# Mutating an antibody Fv against a Deinococcus DUF3052 domain-containing protein

Target, the DUF3052 domain-containing protein: MHLKPELRIQVFGEPQPTPEEHITGNTTADPDAVVAHAHNQQELEALLPDLRGAIKKNTLIWLLYPKGNKAFHRDTIHTFMRTQGLQGTSMISVDKIWSAMRFKMLD

Starting Fv, numbered sequentially along each chain: VH: QVQLVQSGAEVKKPGSSVKVSCKASGYTFASYKLHWVRQAPGQGLEWMGVIFAGMDIIDYNQRFKGRVTITADESTSTAYMELSSLRSEDTAVYYCAREADDESYFDYWGQGTLVTVSS VL: DIVMTQTPLSLSVTPGQPASISCRSSRSFLDPFFLLQVHWYLQKPGQSPQLLIYKNDDRAIGVPDRFSGSGSGTDFTLKISRVEAEDVGVYYCSQYFLNSVTFGQGTKLEIK

Folding the sequences together gives this model.
């Protein structure tokens, strides 16, 4: 067990809070994970078409969103993403500014 | 103030089931995850599962797969944990605990419910 | 599954002396995006557990500054700079990932 495969990560939006040690190259076909970053509903809606085109059945899906925005928060994000066929499965605090929600594809 | 008040102690026979309640007050019940943790006499803490009623999220520790059922009634702000096919090894204090808002730790705990499984 | 291992499992401390409790995880991170964060709970005799330290080194409300947490990777430490009689109990470390929680075995602290 001397080498581990690098994860192919496609990042959407800014800033880009992904660990540098796991990033190999830029945008890839068939990424292992997508990490989306959105400050508001408009940014989330803008990135969704490209995110949808990148995900497959086993793709890890994370959305980072800011804390403290009353118009764009955990509950509103989850409700909207369900209408887009994505079910929230877990939430985690990233730091003092960012929270993250993990999603799976609904059938 | 946030409070989690659990149902009283129970004595059960092997092979039966137990249902422990946890009534929440002082916060919006559906907006927080509620976890169940047990502690056998003289032993450490063991996580059993979680419910997040507002998002329809329920997860279980795989050790209890098929024996534990966690439910909630939002109208009464009450969570329930049911453990079936009881064994003597299930004798423990059962706690409910609230997860802090998206922070991954438990900020409030219920008082605990002793469940004794004996012949 | 992540395993959290505490050492020592018990310790006996003269009042006013320091104490140190170690918590080691079987993995250094939860997935490629997020680092492991450790929380500490104290269960005083006859009581429910209570939060002591969260996210490695942040003190919970009302916790005295003689308690501190540190660590990264797989190794995390809770320190008490001067042990007092009220510090008696069992200390648990924990980690959280994907809704799931793992506790260490606990460390019983007693006063000599």
């Amino acid at each position: 067990m001397h080498l581990k495969p690098e994860l192919r990560i496609q990042v959407f939006g800014e800033p880009q809070p992904t660990p540098e040690e796991h990033i190999t190259g830029n945008t890839t076909a068939d990424p292992d994970a997508v990490v989306a970053h959105a400050h508001n509903q408009q940014e989330l809606e803008a990135l969704l078409p490209d995110l949808r085109g990148a995900i497959k059945k086993n793709t890890l899906i994370w959305l980072l969103y800011p804390k403290g925005n009353k118009a764009f928060h955990r509950d509103t994000i989850h409700t909207f993403m369900r209408t887009q066929g994505l079910q929230g499965t877990s939430m985690i605090s990233v730091d003092k500014i960012w929270s993250a929600m993990r999603f799976k594809m609904l059938d | 103030q946030v409070q989690l008040v659990q149902s009283g102690a129970e004595v059960k026979k092997p092979g039966s089931s137990v249902k422990v309640s946890c009534k929440a007050s002082g916060y919006t019940f559906a907006s927080y995850k509620l976890h169940w943790v047990r502690q056998a006499p003289g032993q450490g803490l063991e996580w059993m599962g979680v419910i997040f009623a507002g998002m329809d999220i329920i997860d279980y520790n795989q050790r209890f797969k098929g024996r534990v059922t966690i439910t909630a009634d939002e109208s009464t702000s009450t969570a329930y944990m049911e453990l079936s096919s009881l064994r003597s090894e299930d004798t423990a204090v059962y706690y409910c605990a609230r997860e802090a808002d998206d922070e991954s730790y438990f900020d409030y705990w219920g008082q605990g419910t002793l469940v004794t499984v004996s012949s | 599954d992540i395993v959290m291992t505490q050492t020592p499992l018990s310790l006996s401390v003269t009042p006013g002396q320091p104490a140190s409790i170690s918590c080691r995880s079987s993995r250094s991170f939860l997935d490629p995006f997020f680092l492991l964060q450790v929380h500490w709970y104290l269960q005083k005799p006859g009581q429910s557990p209570q939060l002591l330290i969260y996210k490695n080194d942040d003190r919970a409300i009302g916790v005295p500054d003689r308690f501190s947490g540190s660590g990264s990777g797989t190794d995390f430490t809770l320190k008490i700079s001067r042990v007092e009689a009220e510090d008696v109990g069992v200390y648990y470390c924990s980690q959280y990932f994907l809704n799931s929680v793992t506790f260490g075995q606990g460390t019983k602290l007693e006063i000599k």

All structures and binding outcomes here were computed, and none was tested experimentally.

## 1. CDR-H1 and CDR-L1

Heavy S31A with light F29M was predicted to bind much more weakly than the starting reference. Heavy Ser31 had made a backbone hydrogen bond to the target's Arg74, and light Phe29 had rested against target His22. The mutant could not be placed reliably, leaving the cause unresolved.

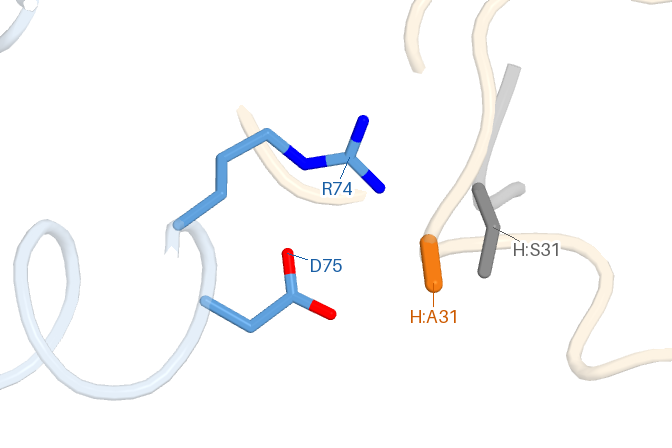
Heavy S31A near target Arg74 and Asp75, with the old side chain gray, the new one orange and target residues blue. In every panel, a dashed line is a polar contact in that particular model; the text goes by what most predictions agree on, which may be fewer bonds.

## 2. CDR-H1 and CDR-L1

Heavy T28N with light D31L gave stronger predicted binding and became the reference. Heavy position 28 made no lasting contact either way. Light Asp31 had only grazed target Trp62 and Arg102, whereas leucine packed against Ile9 and Trp62, plausibly a better match for these hydrophobic strand residues. The Fv shifted, and heavy Lys33 gained a hydrogen bond to the target's Met91 backbone, while heavy Asp101 lost its salt bridge to Arg74.

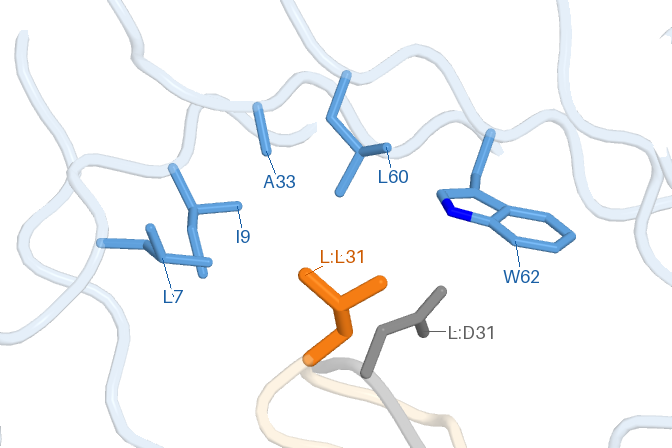
Light D31L near target Leu7, Ile9 and Trp62, with the old binder overlaid on the new pose.

## 3. CDR-L1

Light F33T with light L35F weakened the modelled interaction. Light Phe33 had lain against a broad target patch including Val11, Pro17, Val35, His37 and Leu64, while threonine merely brushed Val94. Light position 35 stayed clear of the target, so losing the large ring was the likelier cause.

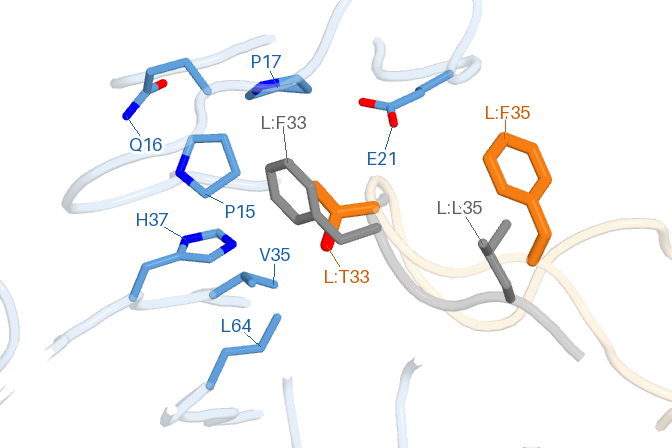
Light F33T and L35F with target Pro17, Val35, His37 and Leu64.

## 4. CDR-H3 and CDR-L1

Heavy E103A with light F33L was expected to be a far weaker binder. Alanine removed heavy Glu103's salt bridge to target Lys67 and hydrogen bond to Ser93, while leucine replaced the well-packed light Phe33 ring. No dependable binding mode emerged, and either loss could have mattered.

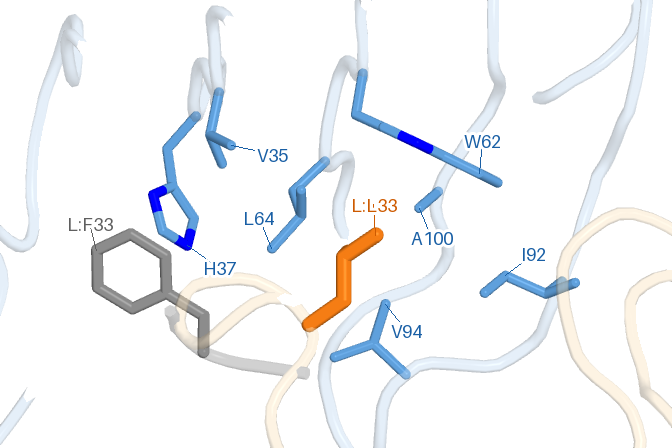
Light F33L near target Val35, Trp62 and Leu64, with the mutant overlaid on the earlier pose.

## 5. CDR-H2 and CDR-L1

With heavy F52K and light L35E, predicted binding was weaker. Lysine kept heavy Phe52's packing against target Arg74 and Met91 but brought a positive charge beside the arginine, suggesting repulsion. Light Glu35 made only glancing contact with target Val94 and Asp95.

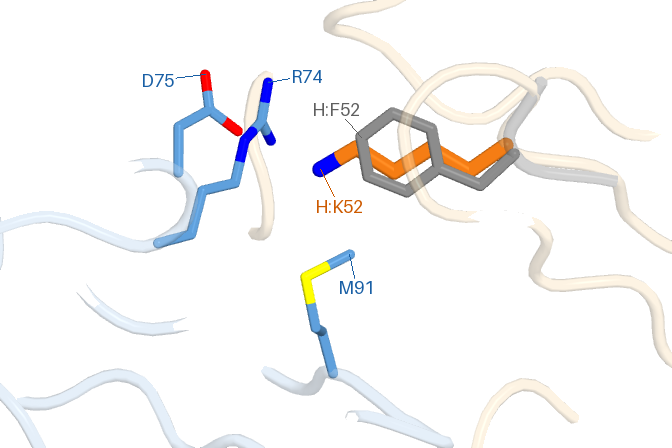
Heavy F52K beside target Arg74, Asp75 and Met91.

## 6. CDR-H1, CDR-H3, CDR-L1 and CDR-L2

Heavy S31Y and D102L with light Q37K and D58S left predicted binding about the same, and the reference stayed. Heavy Leu102 gave up aspartate's salt bridge to target Arg74 but kept the backbone hydrogen bond with Ser93 and packed against Met91 and Ile92. Heavy Tyr31 lost the hydrogen bond to Arg74, light Lys37 gained one to the target's Val94 backbone, and light position 58 remained out of contact. Gains and losses may have cancelled.

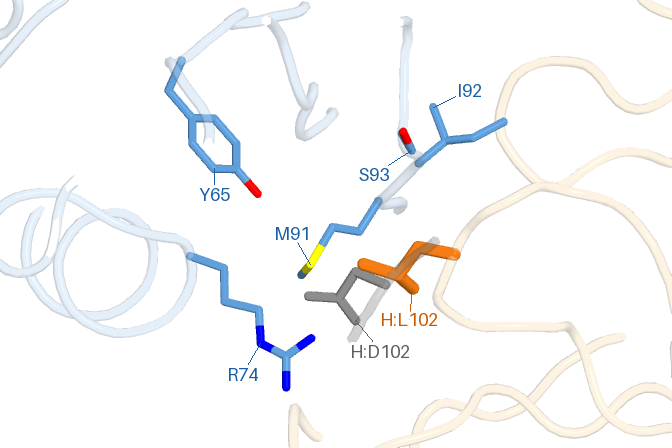
Heavy D102L among target Arg74, Met91, Ile92 and Ser93.

## 7. CDR-H2, CDR-H3 and CDR-L1

Heavy F52D, M55G and E103S with light R27K were predicted to diminish binding sharply, and the complex was too uncertain to interpret. Heavy Phe52 and Met55 had covered target Met91 and the helix bearing Arg74, which aspartate and glycine would do poorly. Serine also removed the charge that paired with target Lys67, while light position 27, previously near target Lys4, stayed positive.

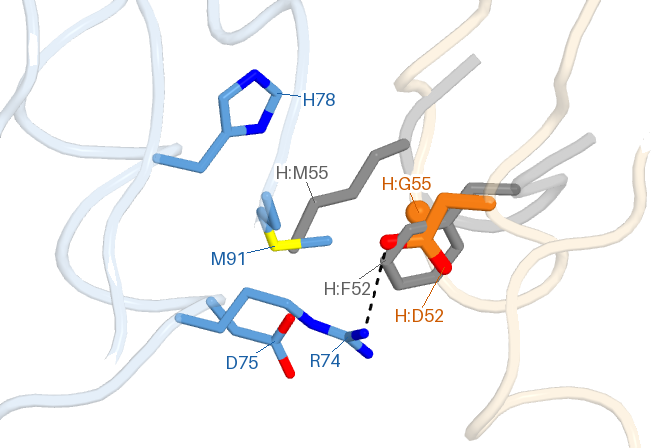
Heavy M55G and F52D near target Arg74, Asp75, His78 and Met91.

## 8. CDR-H1 and CDR-L1

The modelled interaction got much weaker with heavy K33H and light L31Y, and no trustworthy placement was found. Histidine may have been unable to reproduce heavy Lys33's hydrogen bond to the target's Met91 backbone. Alternatively, tyrosine may have been too bulky where light Leu31 met target Ile9 and Trp62.

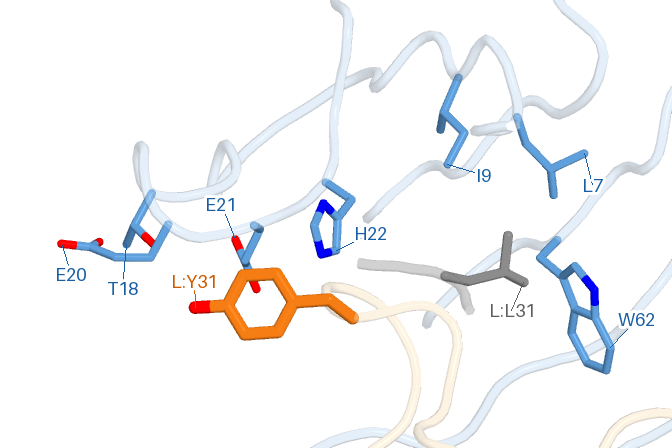
Light L31Y near target Leu7, Ile9 and Trp62, with the mutant overlaid on the earlier pose.

## 9. CDR-L1

Light P32G with light Q37E was predicted to bind far more weakly. Light Pro32 had nestled against target Ile9, Pro17, Ile23 and Val35, whereas light Gln37 only skimmed Ser93 and Val94. The mutant's position was uncertain, but glycine would remove packing surface and could loosen the loop.

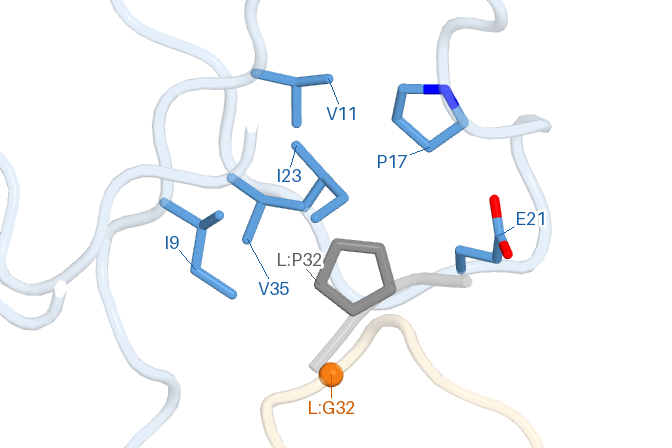
Light P32G near target Ile9, Pro17, Ile23 and Val35, with the mutant overlaid on the earlier pose.

## 10. CDR-L1 and CDR-L3

Light P32G with light Y96K was expected to be a weaker binder. Glycine lost proline's packing and only grazed target Leu3. Light Tyr96 had hydrogen-bonded to target Ser90 and touched Ile92, while lysine bonded to the Met91 backbone. The Fv moved, and heavy Lys33 lost its own bond to Met91. Both glycine mutants pointed toward a need for a side chain at light position 32.

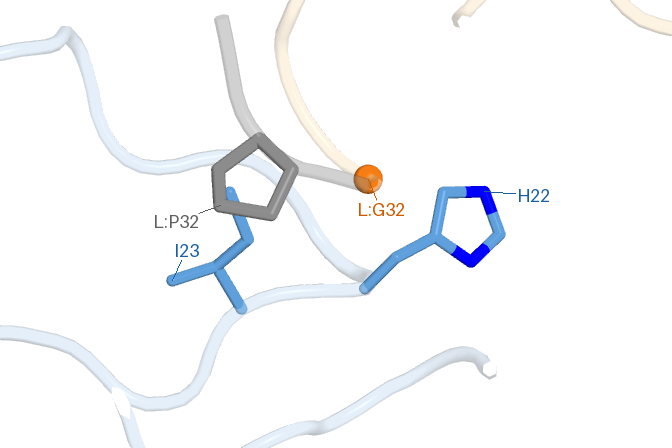
Light P32G near target His22 and Ile23, with the old binder overlaid on the new pose.

## 11. CDR-H3 and CDR-L1

Heavy E103T with light L35I made no clear difference to predicted binding and was not kept. Threonine lost glutamate's salt bridge to target Lys67 and hydrogen bond to Ser93, while light position 35 again stayed out of contact. Those polar contacts therefore seemed dispensable.

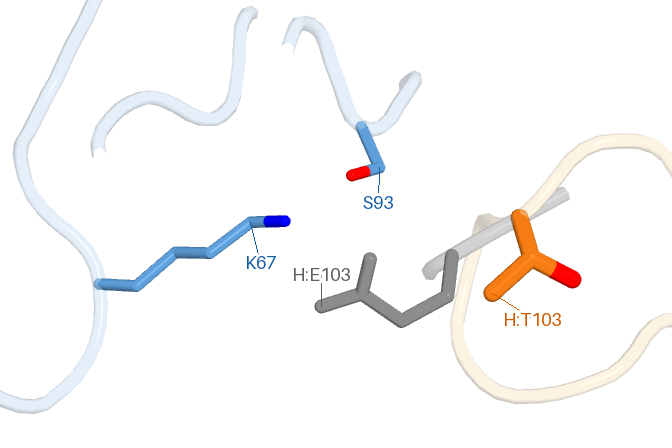
Heavy E103T beside target Lys67 and Ser93.

## 12. CDR-H2 and CDR-L1

Predicted binding was much weaker for heavy I57V with light F33L, which gave no reliable complex. Valine shortened a side chain that had packed against target Thr89 and Met91. Light Phe33 had lost its ring in mutants 3 and 4 too, making it the stronger suspect, although it was never changed alone.

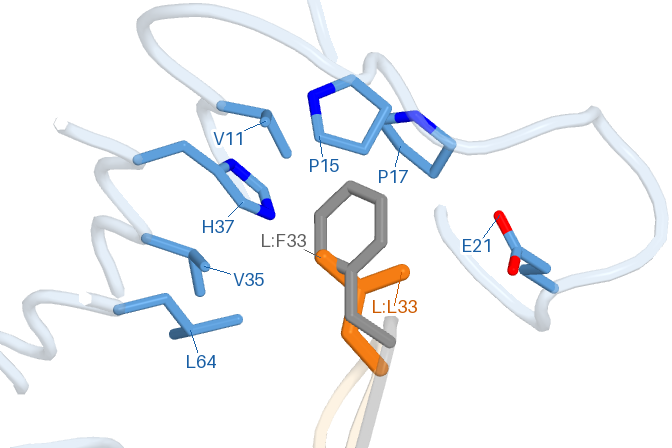
Light F33L near target Val11, Pro17, Val35, His37 and Leu64.

## 13. CDR-H2 and CDR-L1

Heavy M55F with light F34L was predicted to boost binding, making this mutant the reference. Heavy Phe55 kept methionine's contacts with target Arg74, Asp75, His78 and Met91 and added a backbone hydrogen bond to Gln87. Its flat ring may have suited that helix face. Light Leu34 retained only target Ile92 from phenylalanine's wider patch, but as the Fv shifted, light Phe33 took over Trp62 and Val94.

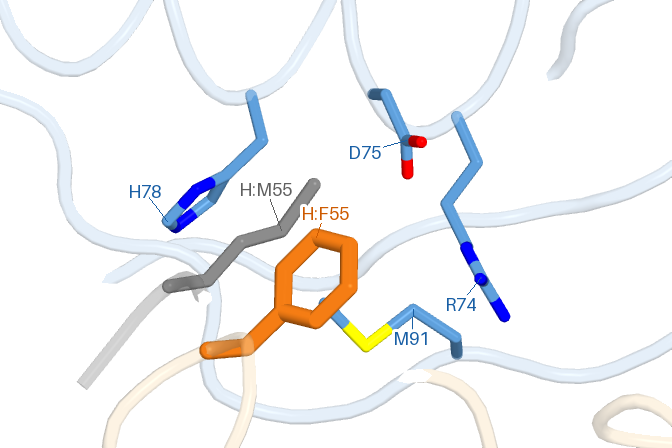
Heavy M55F against target Arg74, Asp75, His78 and Met91.

## 14. CDR-H1, CDR-L1 and CDR-L3

Heavy K33Q with light P32W, Q37G and Y96K was predicted to bind more tightly and became the reference. Light Trp32 swapped proline's contacts with target Ile9 and His22 for Pro17, Glu21, Val35 and His37, while light Leu31 picked up Ile9 in a shifted pose. Heavy Gln33 preserved the bond to the target's Met91 backbone. Light position 37 touched nothing steadily, and light Lys96 lost tyrosine's packing against target Ile92. The broad tryptophan ring was a plausible contributor, though its effect was not isolated.

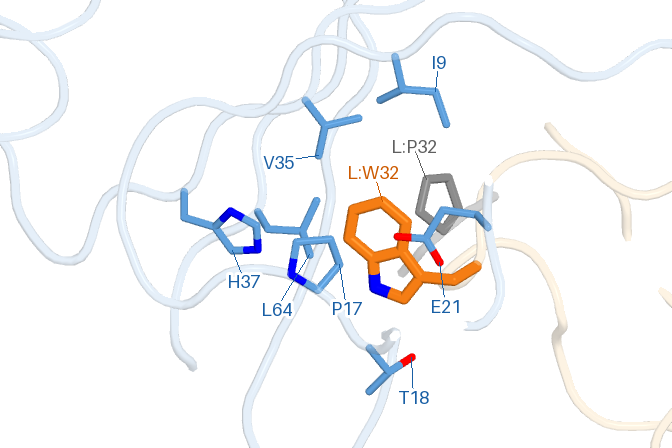
Light P32W among target Pro17, Glu21, Val35 and His37.

## 15. CDR-H2 and CDR-H3

Heavy G54K with heavy A100D diminished predicted binding. Neither original residue had held a steady contact. Heavy Lys54 formed a salt bridge with target Asp75, while heavy Asp100 remained unengaged. New bridges to target Lys67 apparently did not offset losing heavy Gln33's bond to Met91 and heavy Asp56's bridge to Arg82.

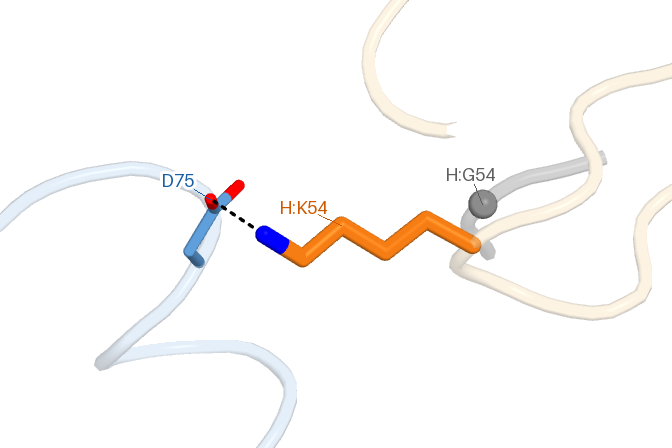
Heavy G54K beside target Asp75.

## 16. CDR-H2 and CDR-H3

With heavy F52M and S104N, the modelled interaction was essentially unchanged, so the reference stood. Methionine kept phenylalanine's contact with target Met91 and also reached Arg74, suggesting that heavy position 52 did not need a ring. Heavy Asn104 hydrogen-bonded to the target's Ser93 backbone, where serine had made no steady contact, but heavy Asp102 and Glu103 lost some packing.

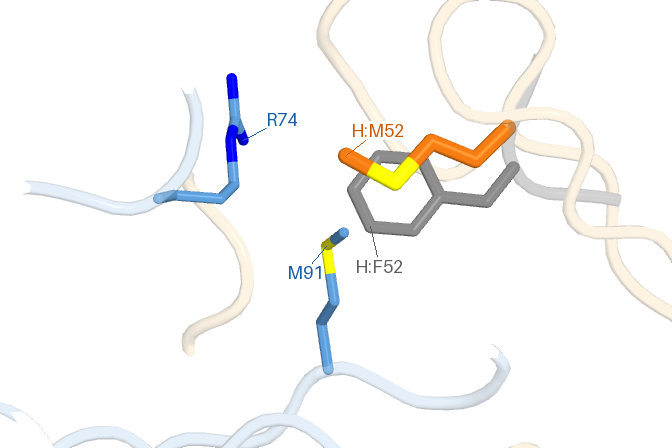
Heavy F52M against target Arg74 and Met91.

## 17. CDR-H2 and CDR-L3

Heavy F55D with light L98P was expected to be a much weaker binder. Aspartate hydrogen-bonded to target His78 but lost phenylalanine's Arg74 and Gln87 contacts and sat near Asp75, probably repelling it. Light Pro98 kept leucine's contact with target Trp62, lost Arg102, and gained His2 and a backbone bond to Ser90. Heavy Gln33's bond to target Met91 also disappeared.

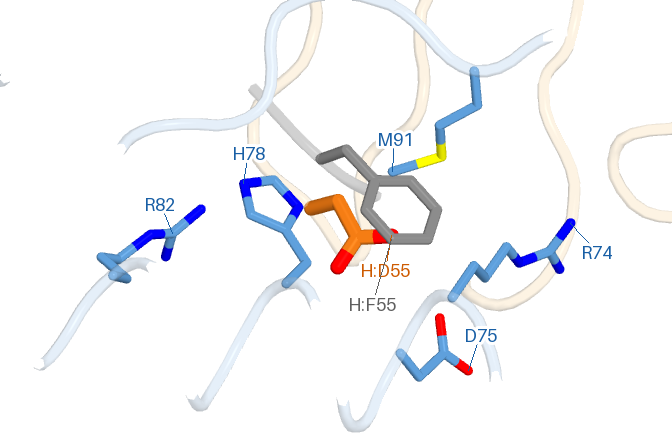
Heavy F55D near target Arg74, Asp75, His78 and Met91.

## What the predictions favored

Mutant 14 was best overall, with far stronger predicted binding than the start. It carried heavy T28N, K33Q and M55F, and light D31L, P32W, F34L, Q37G and Y96K.

Final Fv: VH: QVQLVQSGAEVKKPGSSVKVSCKASGYNFASYQLHWVRQAPGQGLEWMGVIFAGFDIIDYNQRFKGRVTITADESTSTAYMELSSLRSEDTAVYYCAREADDESYFDYWGQGTLVTVSS VL: DIVMTQTPLSLSVTPGQPASISCRSSRSFLLWFLLLGVHWYLQKPGQSPQLLIYKNDDRAIGVPDRFSGSGSGTDFTLKISRVEAEDVGVYYCSQKFLNSVTFGQGTKLEIK

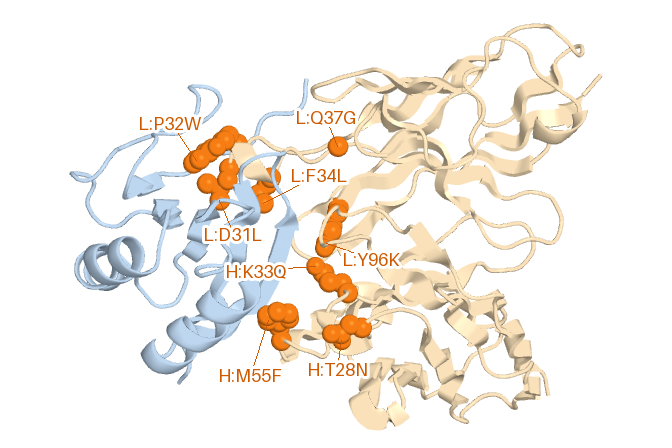
The final complex, with the target pale blue, the binder pale orange and side chains differing from the start as orange spheres.

The predictions favored a hydrophobic CDR-L1 spread over the target's strands: light Leu31 on Ile9, Trp32 on Pro17, Val35 and His37, and Phe33 on Trp62 and Leu64, with Leu34 and CDR-L3's Leu98 also on Trp62. On the heavy side, they favored large, uncharged side chains over target Met91 and the Arg74 helix, namely phenylalanine or methionine at 52 and phenylalanine at 55, alongside Ile57. Hydrogen bonds from heavy positions 33 and 102 to the target's Met91 and Ser93 backbone also looked worth keeping.

The changes to avoid appeared to be shrinking light positions 32 or 33 and putting charges at heavy 52 or 55. Added salt bridges did not ensure stronger predicted binding, and some existing ones seemed expendable. Because every mutant combined mutations, these preferences remained inferences.